The target is an IraD/Gp25-like domain-containing protein from Moorena, or possibly one domain of it. Its binding site combines a largely hydrophobic helical surface with neighbouring strands and a polar loop.

Target sequence: MQLVFSPNSEELSTAVQFLVQGSLQQWLGELIQVERVEVKSEDTKLRVTVQYVIRRNQQRQVTEFERGL

The binder is an antibody Fv, and it starts as: VH: EVQLQQSGPELVKPGASVKISCKASGYTFTKYNMNWVKQSPEKSLEWIGEMFIGIELSTYNQNFKAKATLTVDQSSSTAYMQLKSLTSEDSAVYYCARKLPGDSGDVDLFLDVWGTGTTVTVSS VL: DIQMTQSPASLSASVGATVTITCRTSENVYDALAWYQQRQGKSPQLLVYAASKLADGVPSRFSGSGSGTQYSLKINSLQSEDVARYYCQHGDVSKITFGGGTQLEIK

The two are predicted to dock like this:
Amino acid sequence: MQLVFSPNSEELSTAVQFLVQGSLQQWLGELIQVERVEVKSEDTKLRVTVQYVIRRNQQRQVTEFERGL
Amino acid sequence: EVQLQQSGPELVKPGASVKISCKASGYTFTKYNMNWVKQSPEKSLEWIGEMFIGIELSTYNQNFKAKATLTVDQSSSTAYMQLKSLTSEDSAVYYCARKLPGDSGDVDLFLDVWGTGTTVTVSS
Amino acid sequence: DIQMTQSPASLSASVGATVTITCRTSENVYDALAWYQQRQGKSPQLLVYAASKLADGVPSRFSGSGSGTQYSLKINSLQSEDVARYYCQHGDVSKITFGGGTQLEIK
């Protein structure tokens, strides 16, 4: 999957947030409950911060991912 | 047959960078996540990070965040790890390993297929 | 972070013996624990997952057990081909931790 950023990166960041949340829930929904996804653009990378609850122990976690552009 | 074939051994000088490849075959590459593990000369295993190949997201062990960068080329079914600013403490065998998400109902985050290993030796 | 304490660090046993390797975790891991075998010069291979489930192709003389913070790998009827280093592993969505390893030898 490749994403191409246009001059209006705020609209693209919102679309990426929705895609990432849907993908994580599809891939990991039996392991976690996703609560929040935040995407920030940094130079040549996206920072993706995900807040979720681990189903087996009910602990809330925040994990940072990155994606190259 | 599922296989993860890694690039050959590297002998490098301190301060250099190295890029290790891990070519997957025998399965749908984008369906599984790829992990990287360091095995020291003392045989300890350390997790470096994980690449969610289908969405190209990576996450890192905090200890390796300044050392390693994970990338992927989906068209060639190849995962990569770059190690930078090498020191003698980076001399190790590095493995890629496939992890299946727990979509079968069990909460098991295990590495079911391991790569062939890449020995990196940083000369002093 | 979860601390993983594997014991013993090494052990030596005769062919035909039964051996047990233990892995203690600093907190409940809810059976999210695996065991790997690494023969010399080879890559690790998955033996046991979910604390007690055998991976495909693993001989039935291997078994995993335990719960909570204490887990064990048992090898019945030890064979010479079982000379290897064994690791326990705990994993969660975003992190993986290994035990220190146990070197098994035949005496």

Heavy and light chain residues carry the prefixes H: and L:, and target residues have none. Numbering is sequential along each chain and follows no antibody scheme. All the structures and binding outcomes here are computed, not measured.

The first candidate combines H:S58I and L:Y30R. H:Ser58 hydrogen-bonds to the backbone of Glu66, and L:Tyr30 rests against Asn57. Predicted binding is about the same, so the starting design remains the running best. The isoleucine keeps the backbone-to-backbone bond, which needs no particular side chain, while the arginine touches Asn57 and bonds to Arg56 through its own backbone.

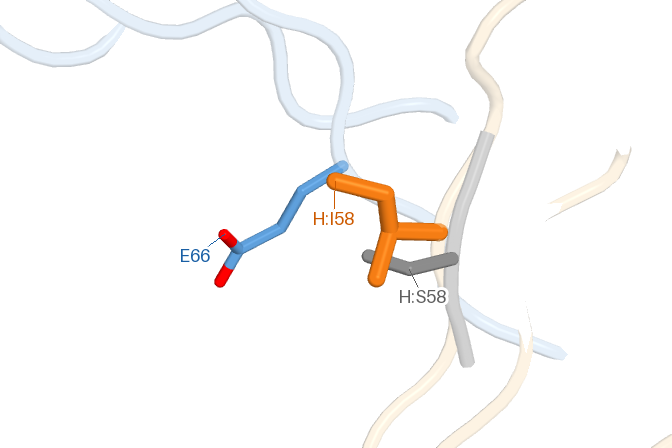
H:S58I beside Glu66, with the old side chain in gray, the new one in orange and target residues in blue, as in all the close-ups. Here and below, any dashes link polar atoms that lie close in one sampled model; only those that persist from model to model count as bonds in the text.

Next come H:K31R and H:L57S, replacing a lysine against Trp27 and a leucine against Phe65. This candidate is predicted to bind much more weakly, and no reliable pose emerges. Putting a small polar group on a hydrophobic surface is a plausible cause, though the arginine may contribute.

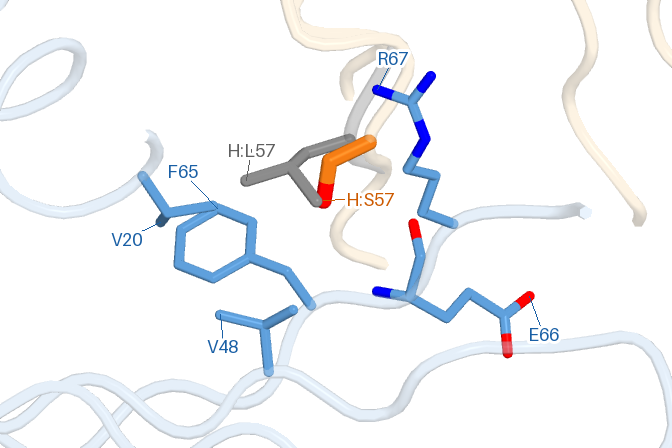
H:L57S laid onto the earlier design's pose, near Val20, Val48 and Phe65.

H:I55L, H:P101V and L:S94T arrive together. H:Ile55 touches Met1 and Leu24, H:Pro101 has no steady contact, and L:Ser94 hydrogen-bonds to Tyr52 and Thr63. The trio is predicted to improve binding and becomes the running best. H:Leu55 lies against Met1 and Ser23, with a backbone bond to Arg67, and H:Val101 reaches Leu31. L:Thr94 keeps the Tyr52 bond and still touches Thr63. Added hydrophobic contact may help, but no single substitution can take the credit.

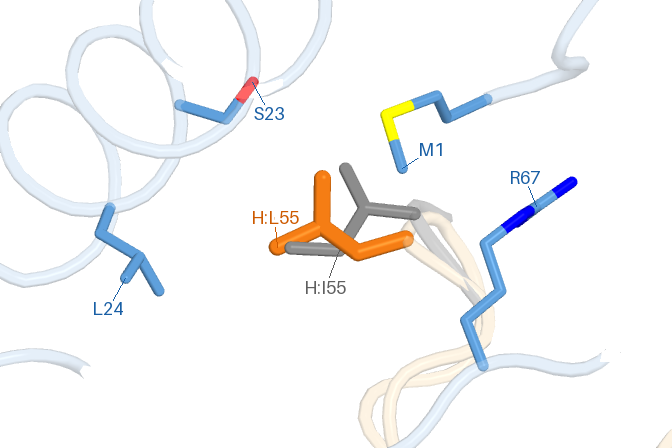
H:I55L with Met1, Ser23, Leu24 and Arg67.

H:F52I and H:G54V alter a ring that sits on Leu24 and Phe65 and a glycine that grazes Met1. The pair is predicted to leave binding about the same and is not kept. Isoleucine holds on to Phe65, while the valine only brushes Met1 and Trp27. Position 52 apparently need not be aromatic, at least with this neighbour.

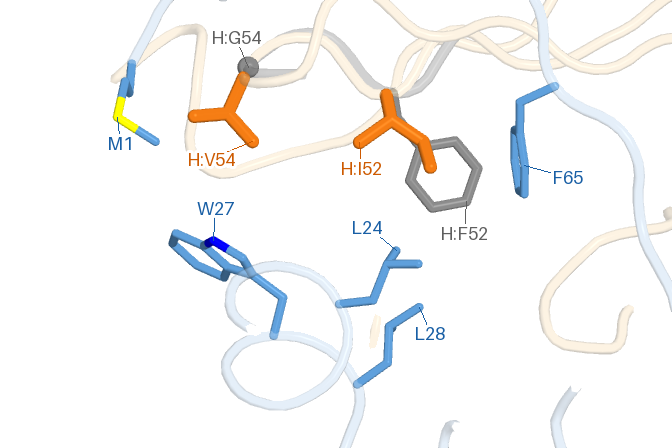
H:F52I and H:G54V near Leu24, Trp27 and Phe65.

H:D106Y and L:D92S remove two aspartates that lightly touch Leu31 and Ile54, respectively. The candidate is predicted to bind worse. The tyrosine merely skims Leu31 and Arg56, and the serine finds no steady partner. These faint contacts explain little, though losing negative charge near Arg56 could matter.

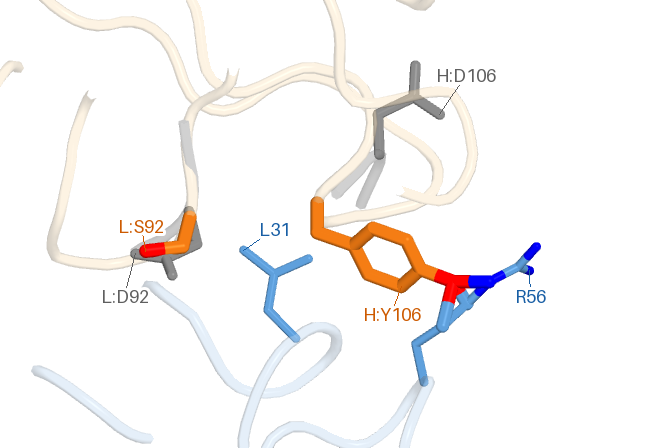
H:D106Y and L:D92S near Leu31 and Arg56, with the old binder laid onto the new pose.

H:F52G and H:D106S shrink the ring on Leu24 and Phe65 and the aspartate beside Leu31. Together they are predicted to destabilize the complex severely. The serine still grazes Leu31, but the glycine loses both contacts, and the bond from L:Thr94 to Tyr52 goes too. A gap in the hydrophobic packing is the likeliest cause.

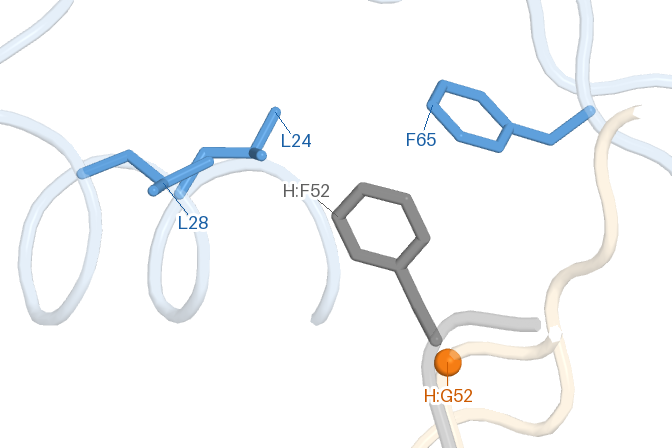
H:F52G with Leu24, Leu28 and Phe65.

Another candidate pairs H:L57G with L:V29P. In the running best, H:Leu57 nestles among Val20, Val48, Phe65 and Arg67, while L:Val29 just reaches Arg56. Binding is predicted to be far weaker. The proline still brushes Arg56, but the glycine only grazes Glu66 and Arg67, and H:Thr59 loses its bond to the Glu64 backbone. As with serine, position 57 seems to miss its hydrophobic bulk.

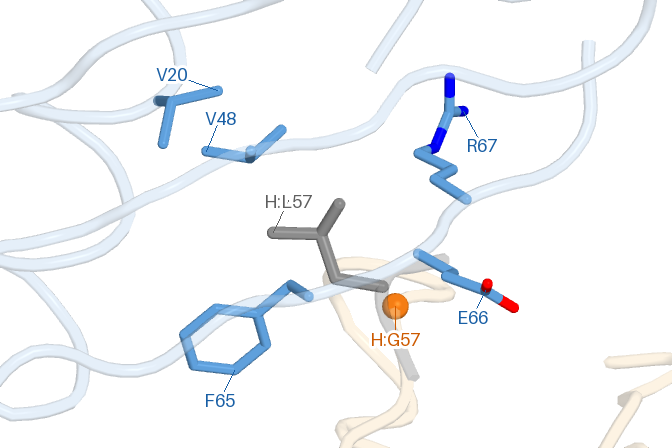
H:L57G among Val20, Val48, Phe65, Glu66 and Arg67.

H:E56Q and H:S104G change a glutamate lying against Arg67 and a serine at the edge of Glu30. No real change in binding is predicted, and the running best stands. The glutamine touches Glu66 and Arg67 lightly, and the glycine makes no steady contact, suggesting that neither original side chain contributes much.

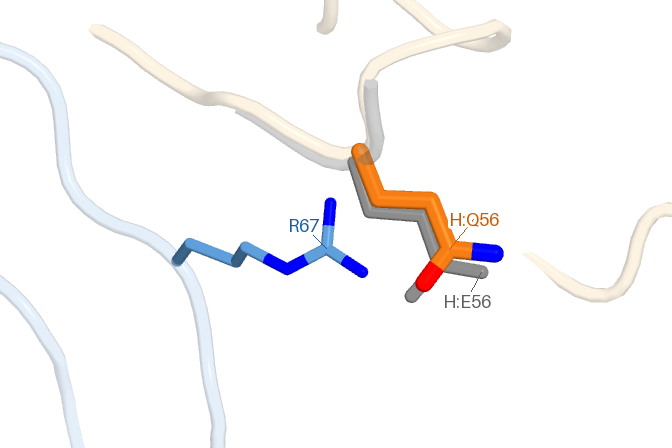
H:E56Q beside Arg67.

With H:S58T and H:V107S, the residues replaced are the backbone partner of Glu66 and a valine on Leu31. Predicted binding holds level, and neither is carried forward. Threonine keeps the backbone pairing and adds another bond to that backbone. The serine lets go of Leu31, while H:Asp106 gains a salt bridge to Arg56, so gains and losses may cancel.

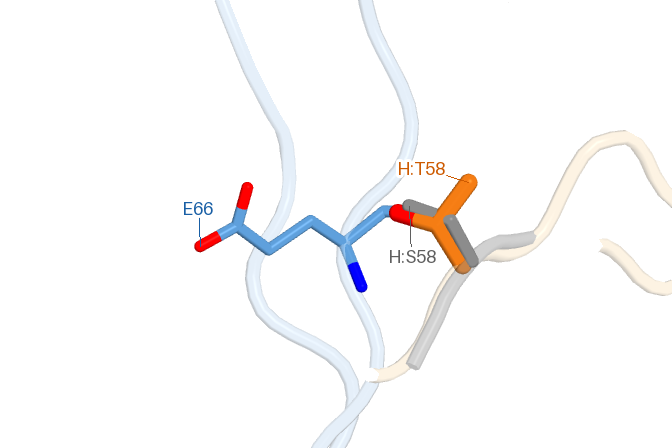
H:S58T beside Glu66.

H:S58G and L:Y30K revisit the Glu66 partner and the tyrosine, which now lies against both Arg56 and Asn57. They are predicted to impair binding. Glycine preserves the pairing, and lysine hydrogen-bonds to Arg56 but leaves Asn57. H:Leu55 also loses its bond to Arg67. Glycine's flexibility may be at fault; positive charge alone is a poor explanation, since arginine was tolerated at L:30.

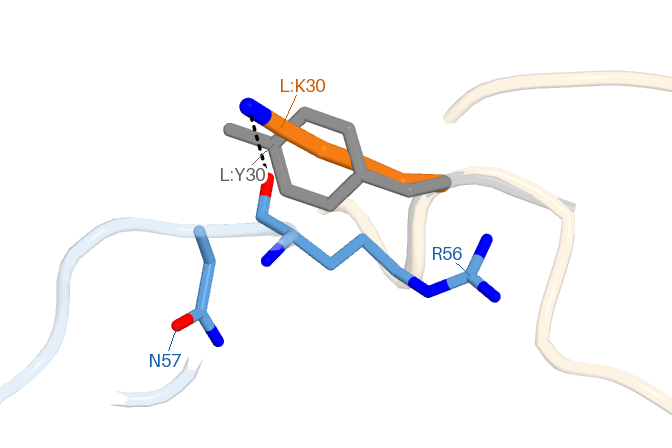
L:Y30K with Arg56 and Asn57.

H:F52D and H:S58A again replace the ring on Leu24 and Phe65 and the serine paired with Glu66. The result is predicted to bind far worse. Alanine maintains the pairing, whereas aspartate makes no steady contact. A short, charged side chain probably cannot cover this hydrophobic patch as phenylalanine or isoleucine can.

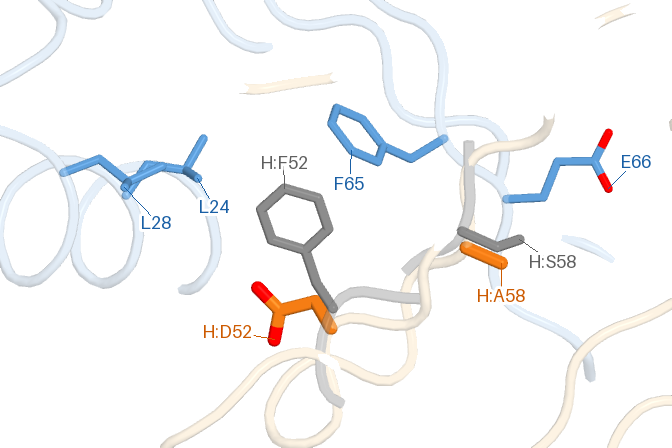
H:F52D and H:S58A with Leu24, Leu28, Phe65 and Glu66.

H:G54A and L:A32D enlarge two small residues that hardly reach Met1 and Arg56, respectively. This candidate is predicted to bind more tightly and takes over as the running best. The alanine settles against Trp27, which H:Leu55 now touches too, and the aspartate forms a salt bridge with Arg56. A methyl group on an aromatic ring and a matched pair of charges could both help.

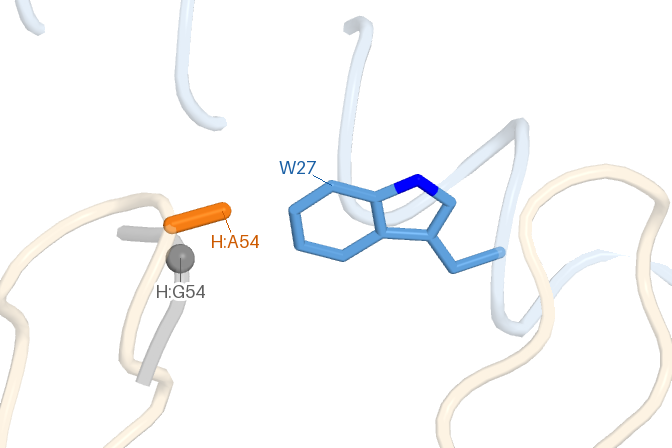
H:G54A beside Trp27.

H:V107Y and L:Y30N follow. The valine has no steady contact at this stage, while the tyrosine still covers Arg56 and Asn57. Weaker binding is predicted. H:Tyr107 reaches Leu31, but L:Asn30 only skims Asn57, and contacts with Leu19 and Val48 are lost elsewhere. Asparagine may be too short to lie along Arg56.

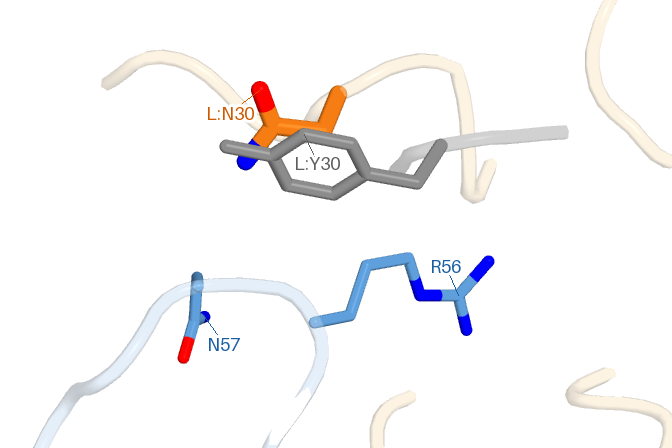
L:Y30N with Arg56 and Asn57.

H:L109I and L:Y30W change a leucine with no steady target contact and that same tyrosine. The complex is predicted to be destabilized. Isoleucine likewise stays clear of the target, and tryptophan touches Arg56 but not Asn57. Although H:Val101 and H:Val107 gain contacts, H:Ala54 and H:Leu55 both leave Trp27, hinting at a shift that loosens their hold on the helix.

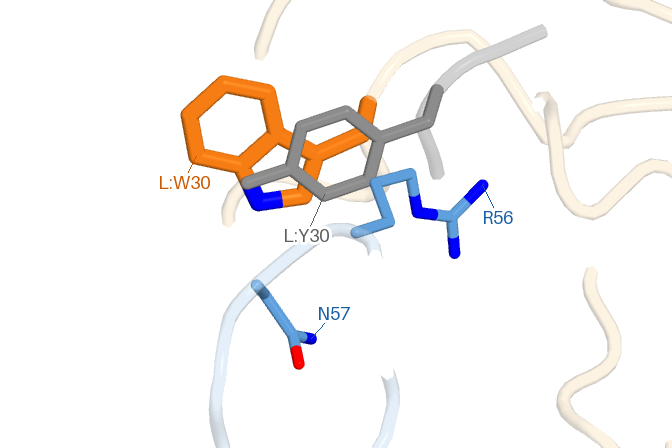
L:Y30W with Arg56 and Asn57.

H:L57F and H:V107G replace the leucine among Val20, Val48, Phe65 and Arg67, and the valine that lacks a steady partner. This pair is predicted to bind more weakly. The glycine backbone bonds to Arg56, and the ring keeps the leucine's contacts except Val48. However, H:Phe52 loses Leu24, and H:Leu55 loses Leu19 and Ser23, so the ring may be crowding its neighbours.

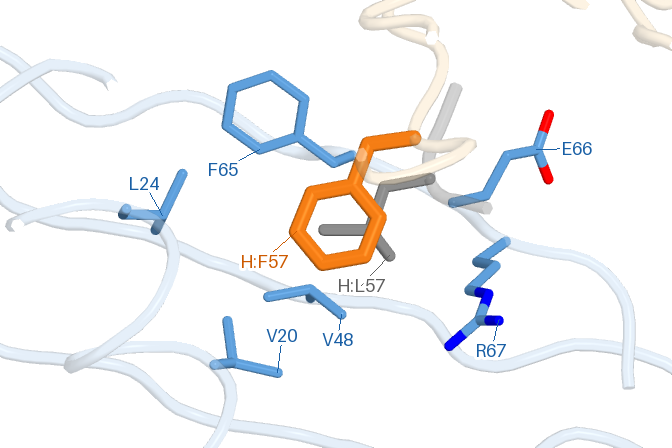
H:L57F among Val20, Leu24, Val48, Phe65, Glu66 and Arg67.

H:L57I and L:V29I alter the same leucine and the valine that brushes Arg56. The candidate is predicted to bind better and becomes the running best. H:Ile57 also gives up Val48 while keeping the other partners, and L:Ile29 still only brushes Arg56. Nearby, H:Leu55 gains Val20 and H:Tyr60 hydrogen-bonds to Glu66, although L:Thr94 loses a bond to Thr63. Isoleucine may leave its neighbours more room to pack, but the light chain substitution could also contribute.

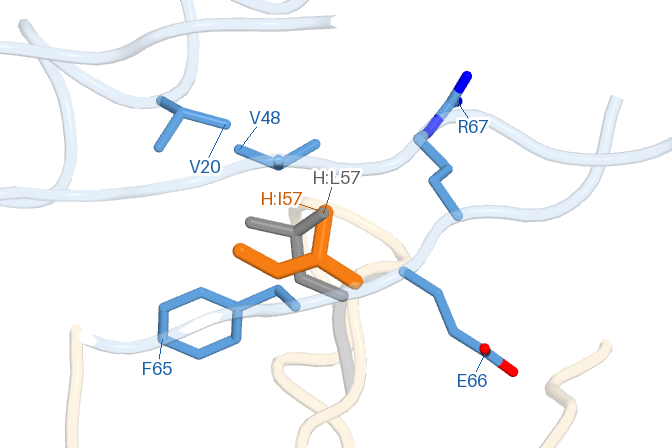
H:L57I among Val20, Val48, Phe65, Glu66 and Arg67.

H:I57N and H:G105H replace the isoleucine on Val20, Phe65 and Arg67 and a glycine close to Gln26, Trp27 and Glu30. They are predicted to impair binding greatly, leaving no trustworthy pose. Asparagine is polar where the target seems to want a hydrophobic group, and histidine may not fit so near the helix.

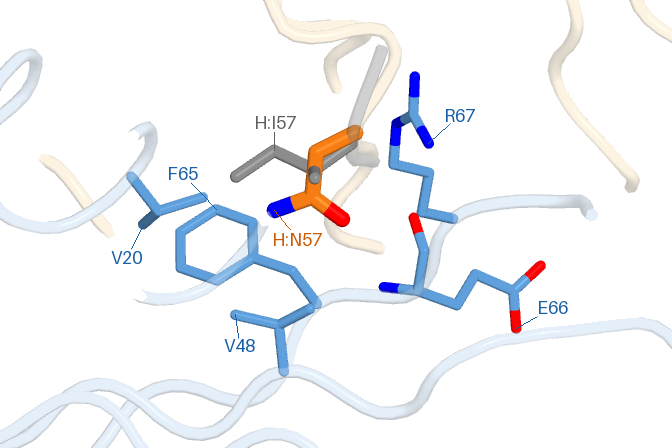
H:I57N laid onto the earlier design's pose, near Val20, Phe65 and Arg67.

H:L55V and H:S58P change a leucine that spans Leu19, Val20, Ser23, Leu24 and Trp27, and the serine paired with Glu66. Much weaker binding is predicted, again without a reliable pose. Valine has less reach, and proline lacks the backbone NH used in strand pairing. Either could explain the loss.

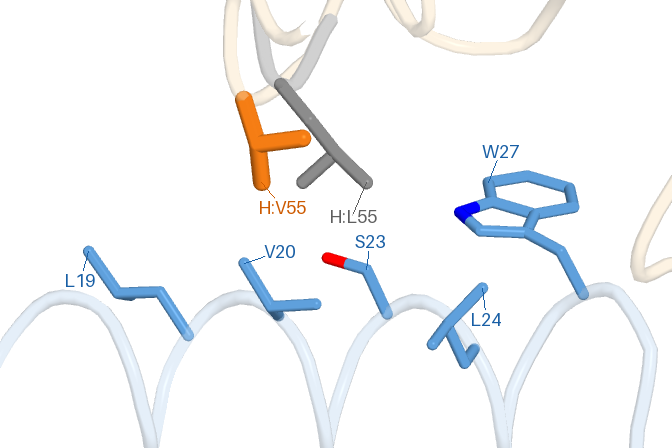
H:L55V with Leu19, Val20, Ser23, Leu24 and Trp27.

The best design overall carries H:G54A, H:I55L, H:L57I, H:P101V, L:V29I, L:A32D and L:S94T. Its interface is modelled with confidence, and it is predicted to bind far more tightly than the starting design.

Final sequence: VH: EVQLQQSGPELVKPGASVKISCKASGYTFTKYNMNWVKQSPEKSLEWIGEMFIALEISTYNQNFKAKATLTVDQSSSTAYMQLKSLTSEDSAVYYCARKLVGDSGDVDLFLDVWGTGTTVTVSS VL: DIQMTQSPASLSASVGATVTITCRTSENIYDDLAWYQQRQGKSPQLLVYAASKLADGVPSRFSGSGSGTQYSLKINSLQSEDVARYYCQHGDVTKITFGGGTQLEIK

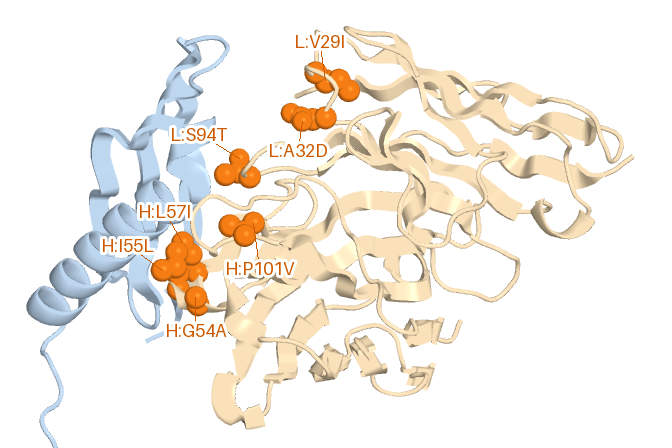
The whole final complex, with the target in pale blue, the binder in pale orange and side chains that differ from the start as orange spheres.

For this target, the predictions favor a hydrophobic cluster in the second heavy chain binding loop, covering the helix and Phe65. That means phenylalanine or perhaps isoleucine at H:52, alanine at H:54 against Trp27, leucine at H:55, and isoleucine or leucine at H:57. Valines at H:101, H:107 and L:93 extend the cover across Trp27, Leu28, Leu31 and Ile32, though H:107 tolerates serine.

Around this cluster, the favored designs keep the backbone pairing of H:58 with Glu66, using serine, threonine or isoleucine. They also hydrogen-bond through H:Thr59 to Glu64, H:Tyr60 to Glu66 and L:Thr94 to Tyr52, and meet Arg56 with an aspartate at L:32 and a tyrosine at L:30.

Because substitutions came in groups, each warning is an inference. The predictions argue most strongly against glycine or polar residues at H:52 and H:57. They also suggest avoiding a bulky ring at H:57, a shorter side chain at H:55, proline or glycine at H:58, and lysine, asparagine or tryptophan at L:30.